# A nanobody against a winged helix-turn-helix regulator

The surface this nanobody covers is a helical patch on a winged helix-turn-helix transcriptional regulator from Actinomycetes. A tyrosine lies there among small and nonpolar residues, with aspartates and arginines on either side.

Target sequence: MTNVASEKVFEETAESCGLIRDVLALIGEKWSVIVLDQLRDGPLRFNELRRAAAPVTQRMLSGSLRGLERDGLITRTVYPTVPPKVEYELTEAGRALNSLVYGVAGWADRYLPTVTASRTSYQETR

Starting nanobody (VHH) sequence: QVQLQESGGGLVQAGGSLRLSCAASGSVHKNDLMGWYRQAPGKQREFVAISTALGTDDAGSVKGRFTISRDNAKNTVYLQMNSLEPEDTAVYYCNVRKLFTSYWGQGTQVTVSA

All structures and binding changes described here are computational predictions, not experimental observations. Residues are numbered sequentially along each chain, without an antibody numbering scheme. Each mutant is made from the best design so far, called the current lead, and is compared with it.

## CDR3 against the target helices

Does changing binder arginine 97 to lysine and leucine 99 to glycine make binding tighter or looser? In the starting design, Arg97 lies against target Asp109 and forms a salt bridge with it. Leu99 nestles against target Asp37, Val101 and Tyr102, and its backbone hydrogen-bonds to that tyrosine.

Binding is predicted to be far looser, and no reliable pose emerges. Glycine removes a nonpolar side chain and lysine reshapes a charged one, so either could be responsible.

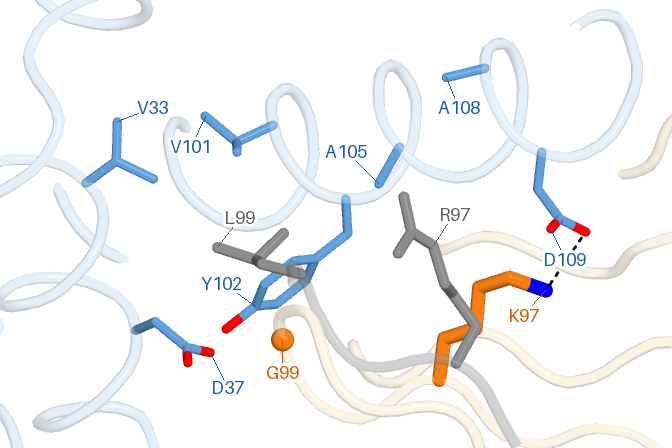
Arginine 97 to lysine and leucine 99 to glycine, with old side chains gray, new ones orange, and target residues including Asp37, Tyr102 and Asp109 blue. In every panel, a dashed line is a polar contact in that particular model; some don't hold up in repeat predictions, and the text doesn't count them.

In which direction does binder arginine 97 to methionine, alone, push binding? This replaces the charged partner of target Asp109.

Sharply downward, the prediction says. The binder cannot be placed with confidence. Methionine is long but neutral, which suggests that length cannot stand in for the salt bridge.

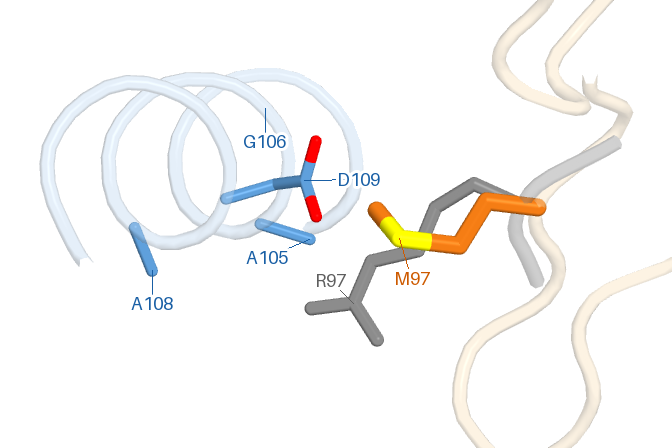
Arginine 97 to methionine, near target Ala105 and Asp109.

Does binder lysine 98 to leucine improve recognition? Lys98 holds its positive charge near another, that of target Arg40.

No, predicted recognition worsens. Leu98 only grazes target Arg40 and Tyr102, and binder Leu99 loses its backbone hydrogen bond to Tyr102. A shift in the loop may cost more than relieving the repulsion gains.

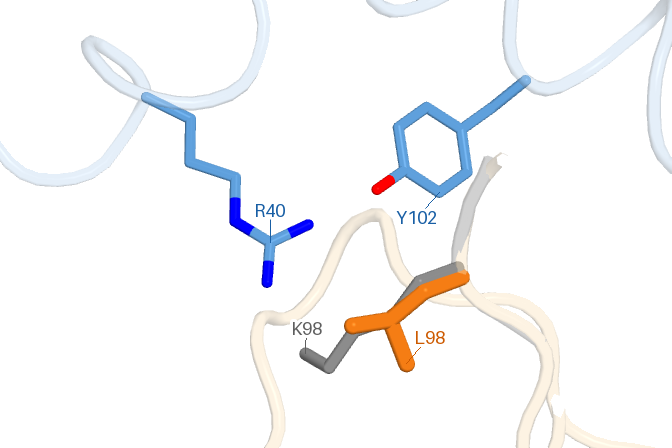
Lysine 98 to leucine, beside target Arg40 and Tyr102.

Does binder leucine 99 to tryptophan reduce binding or increase it? The leucine rests against target Asp37, Val101 and Tyr102.

It greatly reduces predicted binding, leaving no trustworthy pose. The indole ring is plausibly too large for a space that accommodates leucine.

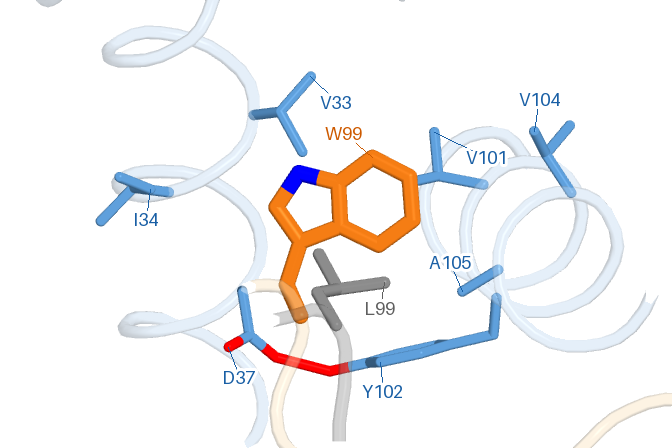
Leucine 99 to tryptophan, among target Asp37, Val101 and Tyr102.

## The flanks of the patch

Does the mutant with binder histidine 29 to serine and aspartate 58 to tyrosine enhance binding? His29 leans on target Arg40, while the backbone of Asp58 hydrogen-bonds to target Arg110.

No, predicted binding is about the same, and the current lead stays. Ser29 skims target Arg40 and Asp41, and Tyr58 finds no lasting partner. Binder Asn31, Leu54 and Arg97 gain packing, but binder Asp32 loses its salt bridge, Leu99 its backbone hydrogen bond, and Leu33 its contact with target Ala105. These changes may roughly cancel.

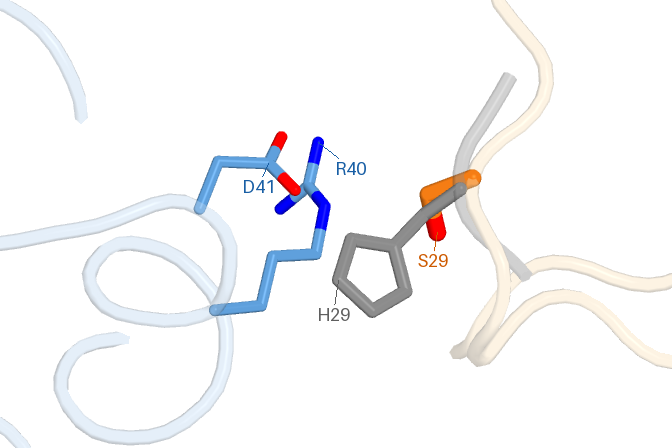
Histidine 29 to serine, beside target Arg40 and Asp41.

Do binder histidine 29 to asparagine and leucine 54 to tyrosine improve the fit? His29 touches target Arg40, whereas Leu54, in CDR2, has no consistent contact.

No, modelled binding worsens. Asn29 still touches Arg40 and hydrogen-bonds to target Asp41. Tyr54 covers target Ser99, Leu100 and Gly103 and bonds to the Leu100 backbone. These additions do not explain the decline, though the loss of binder Leu99's backbone hydrogen bond may contribute.

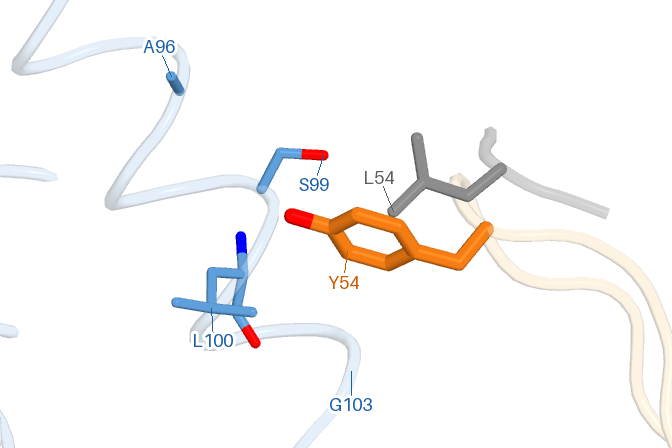
Leucine 54 to tyrosine, near target Ser99, Leu100 and Gly103.

Is binding tighter or looser with binder aspartate 32 to leucine and phenylalanine 100 to leucine? Asp32 forms a salt bridge with target Arg40, and Phe100 sits against target Ile34.

It is computed to be much looser, with no dependable pose. Losing the charge pair, the aromatic ring or both could account for this.

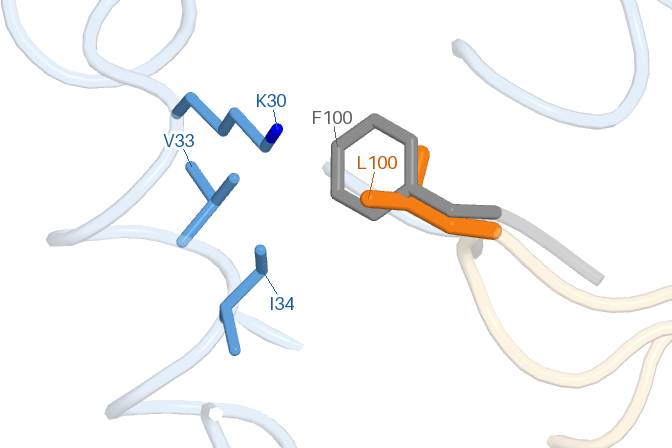
Phenylalanine 100 to leucine, near target Val33 and Ile34.

Which way does binder histidine 29 to tyrosine move binding? The histidine ring lies against target Arg40.

Predicted binding moves downward. Tyr29 reaches target Arg40 and Tyr102, and binder Asn31 also meets Tyr102, but the binder loses the Asp32 salt bridge and the Leu99 backbone hydrogen bond. The larger ring may make its contacts at its neighbours' expense.

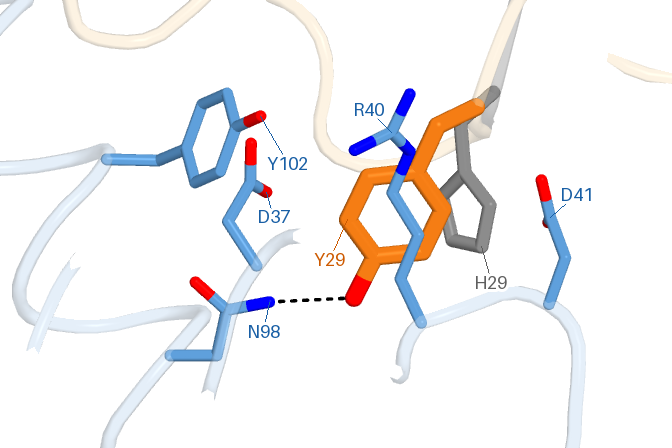
Histidine 29 to tyrosine, near target Arg40, Asp41 and Tyr102.

Do binder isoleucine 50 to serine and arginine 97 to leucine confer better recognition? Ile50 just brushes target Gly106, and Arg97 pairs with target Asp109.

No, recognition is predicted to worsen. Leu97 settles against target Ala105 and Asp109, while binder Tyr37 and Asn95 hydrogen-bond to Asp109. The binder's Asp32 salt bridge and Leu99 backbone bond are among the losses. The new hydrogen bonds may partly replace arginine, making the decline milder than with methionine, although Ser50 could also matter.

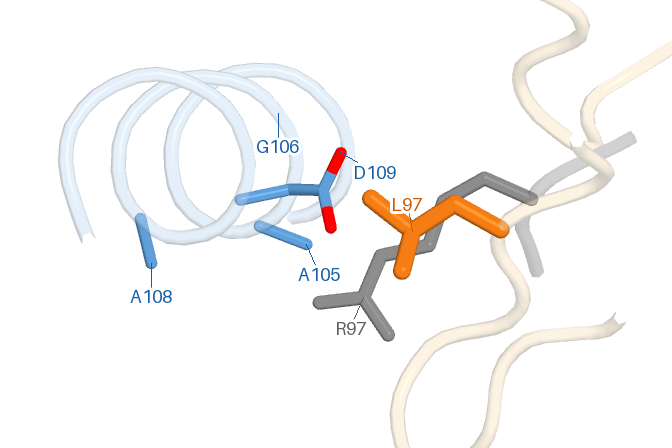
Arginine 97 to leucine, near target Ala105 and Asp109.

## The loops around target Arg40, Tyr102 and Asp109

Does binder aspartate 32 to serine weaken or strengthen binding? Asp32 is the salt-bridge partner of target Arg40.

It weakens predicted binding. Ser32 makes only glancing contact with target Tyr102, and new packing between that tyrosine and binder Asn31 apparently fails to compensate. This lone substitution suggests that a negative charge opposite Arg40 is useful.

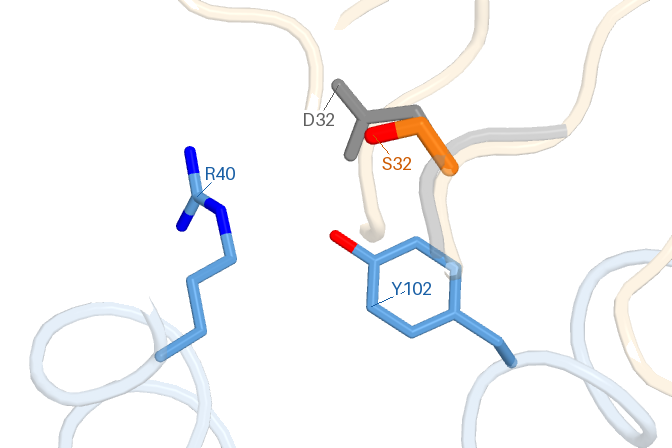
Aspartate 32 to serine, beside target Arg40 and Tyr102.

Is binding enhanced by binder aspartate 32 to tyrosine with leucine 99 to arginine? Asp32 pairs with target Arg40, and Leu99 fits against target Asp37, Val101 and Tyr102.

No, computed binding falls steeply, and the binder's placement becomes uncertain. The mutant both removes a charge pair and puts a charge where a nonpolar side chain sat, and the two effects cannot be separated.

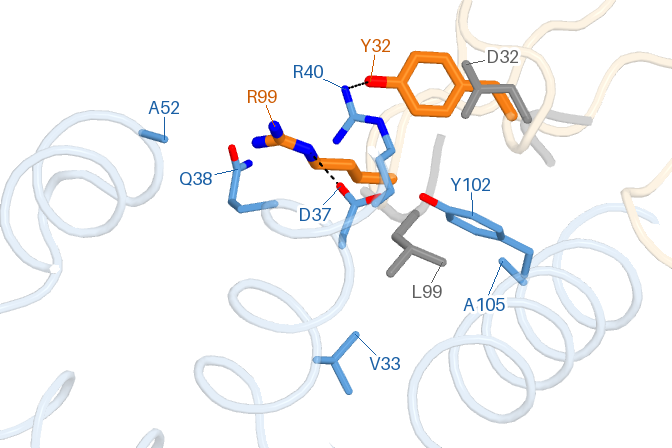
Aspartate 32 to tyrosine and leucine 99 to arginine, near target Asp37, Arg40 and Tyr102.

Does binder asparagine 31 to leucine improve complementarity? Asn31 makes a hydrogen bond to target Ser99.

Yes, predicted binding improves, and this mutant becomes the current lead. Leu31 tucks against target Arg40, Asn98, Ser99 and Tyr102, and binder Leu54 now meets Ser99. Broad packing against the tyrosine ring and neighbouring side chains seems worth more than the hydrogen bond it replaces.

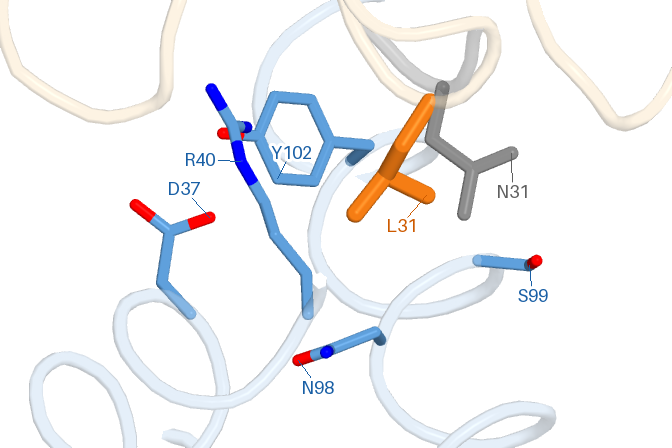
Asparagine 31 to leucine, among target Arg40, Asn98, Ser99 and Tyr102.

Do binder lysine 30 to serine and leucine 33 to asparagine tighten or loosen binding? Lys30 has no regular partner, while Leu33 touches target Tyr102 and Ala105.

They are predicted to tighten it, and both join Leu31 in the current lead. Asn33 stays against Tyr102 and hydrogen-bonds to its backbone, while Ser30 makes no stable contact. Binder Arg97 loses its packing with target Asp109 but keeps the salt bridge. An amide satisfying a backbone polar group is a plausible reason for the gain, though neither substitution is tested alone on this lead.

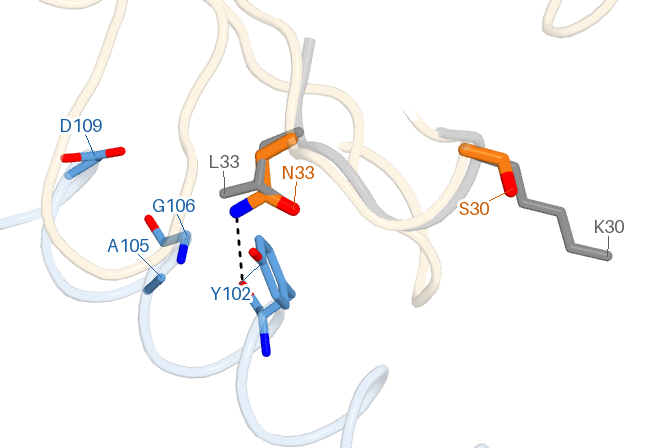
Leucine 33 to asparagine and lysine 30 to serine, with target Tyr102, Ala105 and Gly106.

In which direction do binder asparagine 33 to leucine and arginine 97 to tyrosine push binding? Asn33 bonds to the backbone of target Tyr102, and Arg97 pairs with target Asp109.

Far downward in the prediction, which yields no convincing pose. Neither replacement can reproduce the original polar interaction. Since earlier leads dock with Leu33, suspicion falls mainly on Tyr97.

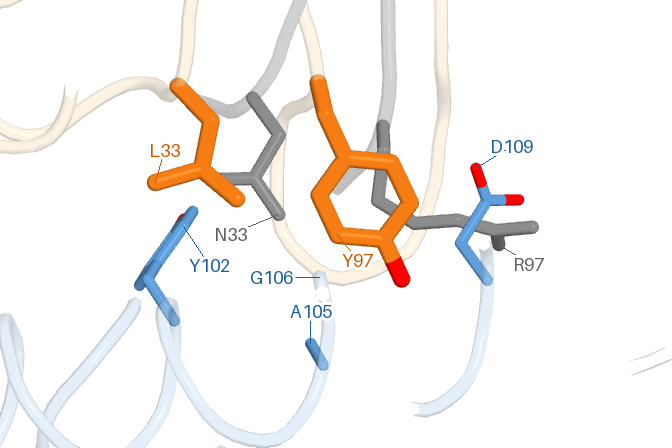
Asparagine 33 to leucine and arginine 97 to tyrosine, near target Tyr102 and Asp109.

Does recognition improve with binder histidine 29 to tyrosine and arginine 97 to lysine? In the current lead, His29 touches target Arg40 and hydrogen-bonds to target Asp41, while Arg97 pairs with target Asp109.

No, predicted recognition is far worse, and the pose is too uncertain to interpret. Both mutants containing Lys97 fare badly, hinting that arginine's reach and flat guanidinium group matter as well as its charge. Each carries another substitution, however, and Tyr29 is unfavorable by itself in the starting design.

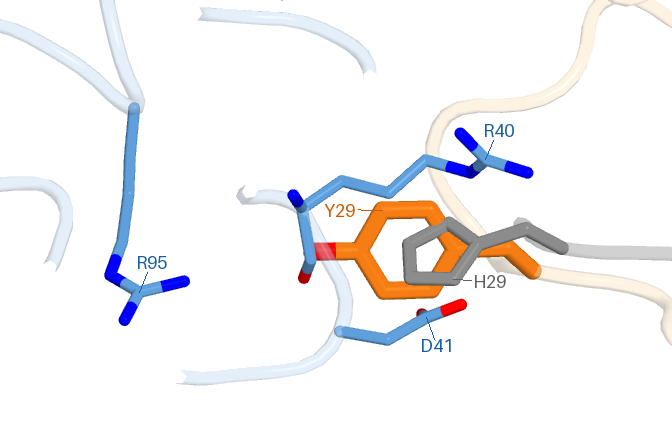
Histidine 29 to tyrosine, near target Arg40, Asp41 and Arg95.

Does binder leucine 31 to proline lower binding or raise it? Leu31 spans target Arg40, Asn98, Ser99 and Tyr102.

It lowers predicted binding greatly. Pro31 retains only the Tyr102 contact, although binder Asp57 gains packing against target Arg110. Proline probably covers too little of the site, and its ring may also distort CDR1.

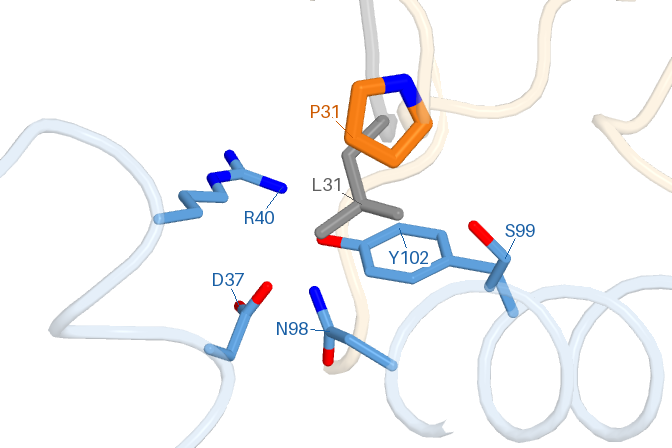
Leucine 31 to proline, among target Arg40, Asn98, Ser99 and Tyr102.

Does the mutant with binder leucine 31 to asparagine and asparagine 33 to leucine enhance binding? Leu31 covers the site between target Arg40 and Tyr102, and Asn33 bonds to that tyrosine's backbone.

No, modelled binding drops a long way. Asn31 hydrogen-bonds to target Asn98 and Ser99, and Leu33 again touches target Tyr102 and Ala105. This mutant differs from the start only by Ser30, so that serine alone seems unable to sustain the gains. The swap also preserves composition, suggesting that what counts is where the nonpolar and polar groups sit.

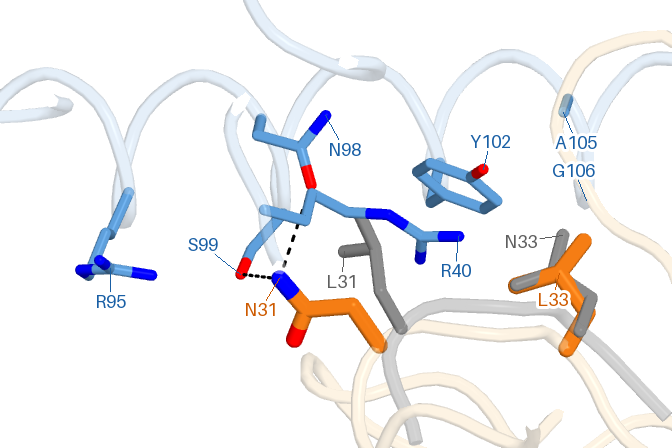
Leucine 31 to asparagine and asparagine 33 to leucine, near target Asn98, Ser99, Tyr102 and Ala105.

Do binder histidine 29 to serine and serine 102 to arginine improve the fit? His29 contacts target Arg40 and Asp41, while Ser102, in CDR3, has no persistent contact.

Yes, predicted binding improves, and both substitutions enter the current lead. Ser29 hydrogen-bonds to Arg40, binder Arg102 lightly touches target Asp109, and binder Asp57 comes to rest against target Arg110. The hydrogen bond may help, as may extra positive charge near Asp109. Neither substitution can take sole credit, and Ser29 also appears in an earlier pair that brings no gain.

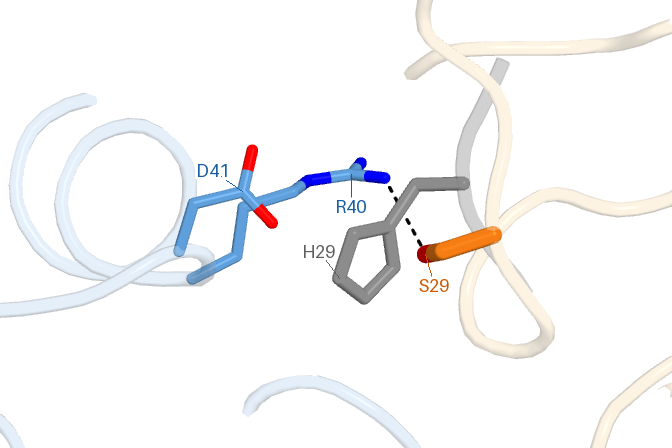
Histidine 29 to serine, with target Arg40 and Asp41.

## The whole interface

That last mutant is the best design overall, with a confidently modelled interface and far better predicted binding than the start. It carries histidine 29 to serine, lysine 30 to serine, asparagine 31 to leucine, leucine 33 to asparagine and serine 102 to arginine.

Final sequence: QVQLQESGGGLVQAGGSLRLSCAASGSVSSLDNMGWYRQAPGKQREFVAISTALGTDDAGSVKGRFTISRDNAKNTVYLQMNSLEPEDTAVYYCNVRKLFTRYWGQGTQVTVSA

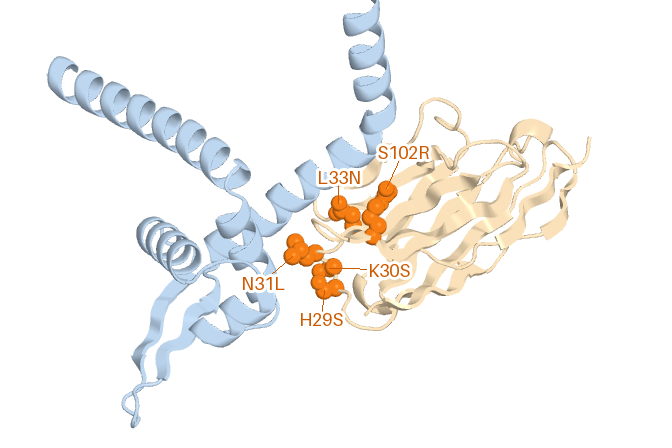
The final complex, with the target pale blue, the binder pale orange and side chains that differ from the start as orange spheres.

The predictions favor a binder that surrounds target Tyr102 and pairs with the charges on either side. Around the tyrosine, they favor medium-sized nonpolar side chains at binder positions 31 and 99, leucine in both cases, and an amide at 33 that reaches the target backbone. On the flanks, they favor binder Asp32 opposite target Arg40 and binder Arg97 opposite target Asp109. A small polar residue at binder position 29 with arginine at 102 is favored as a pair. Binder Phe100 remains against target Ile34, though its own contribution is never isolated.

The predictions argue against removing either salt bridge, and against giving the binder tyrosine at 29, proline at 31, leucine at 98 or tryptophan at 99. They also favor keeping the backbone hydrogen bond from binder Leu99 to target Tyr102, since no mutant that loses it comes out ahead, whatever new contacts it makes.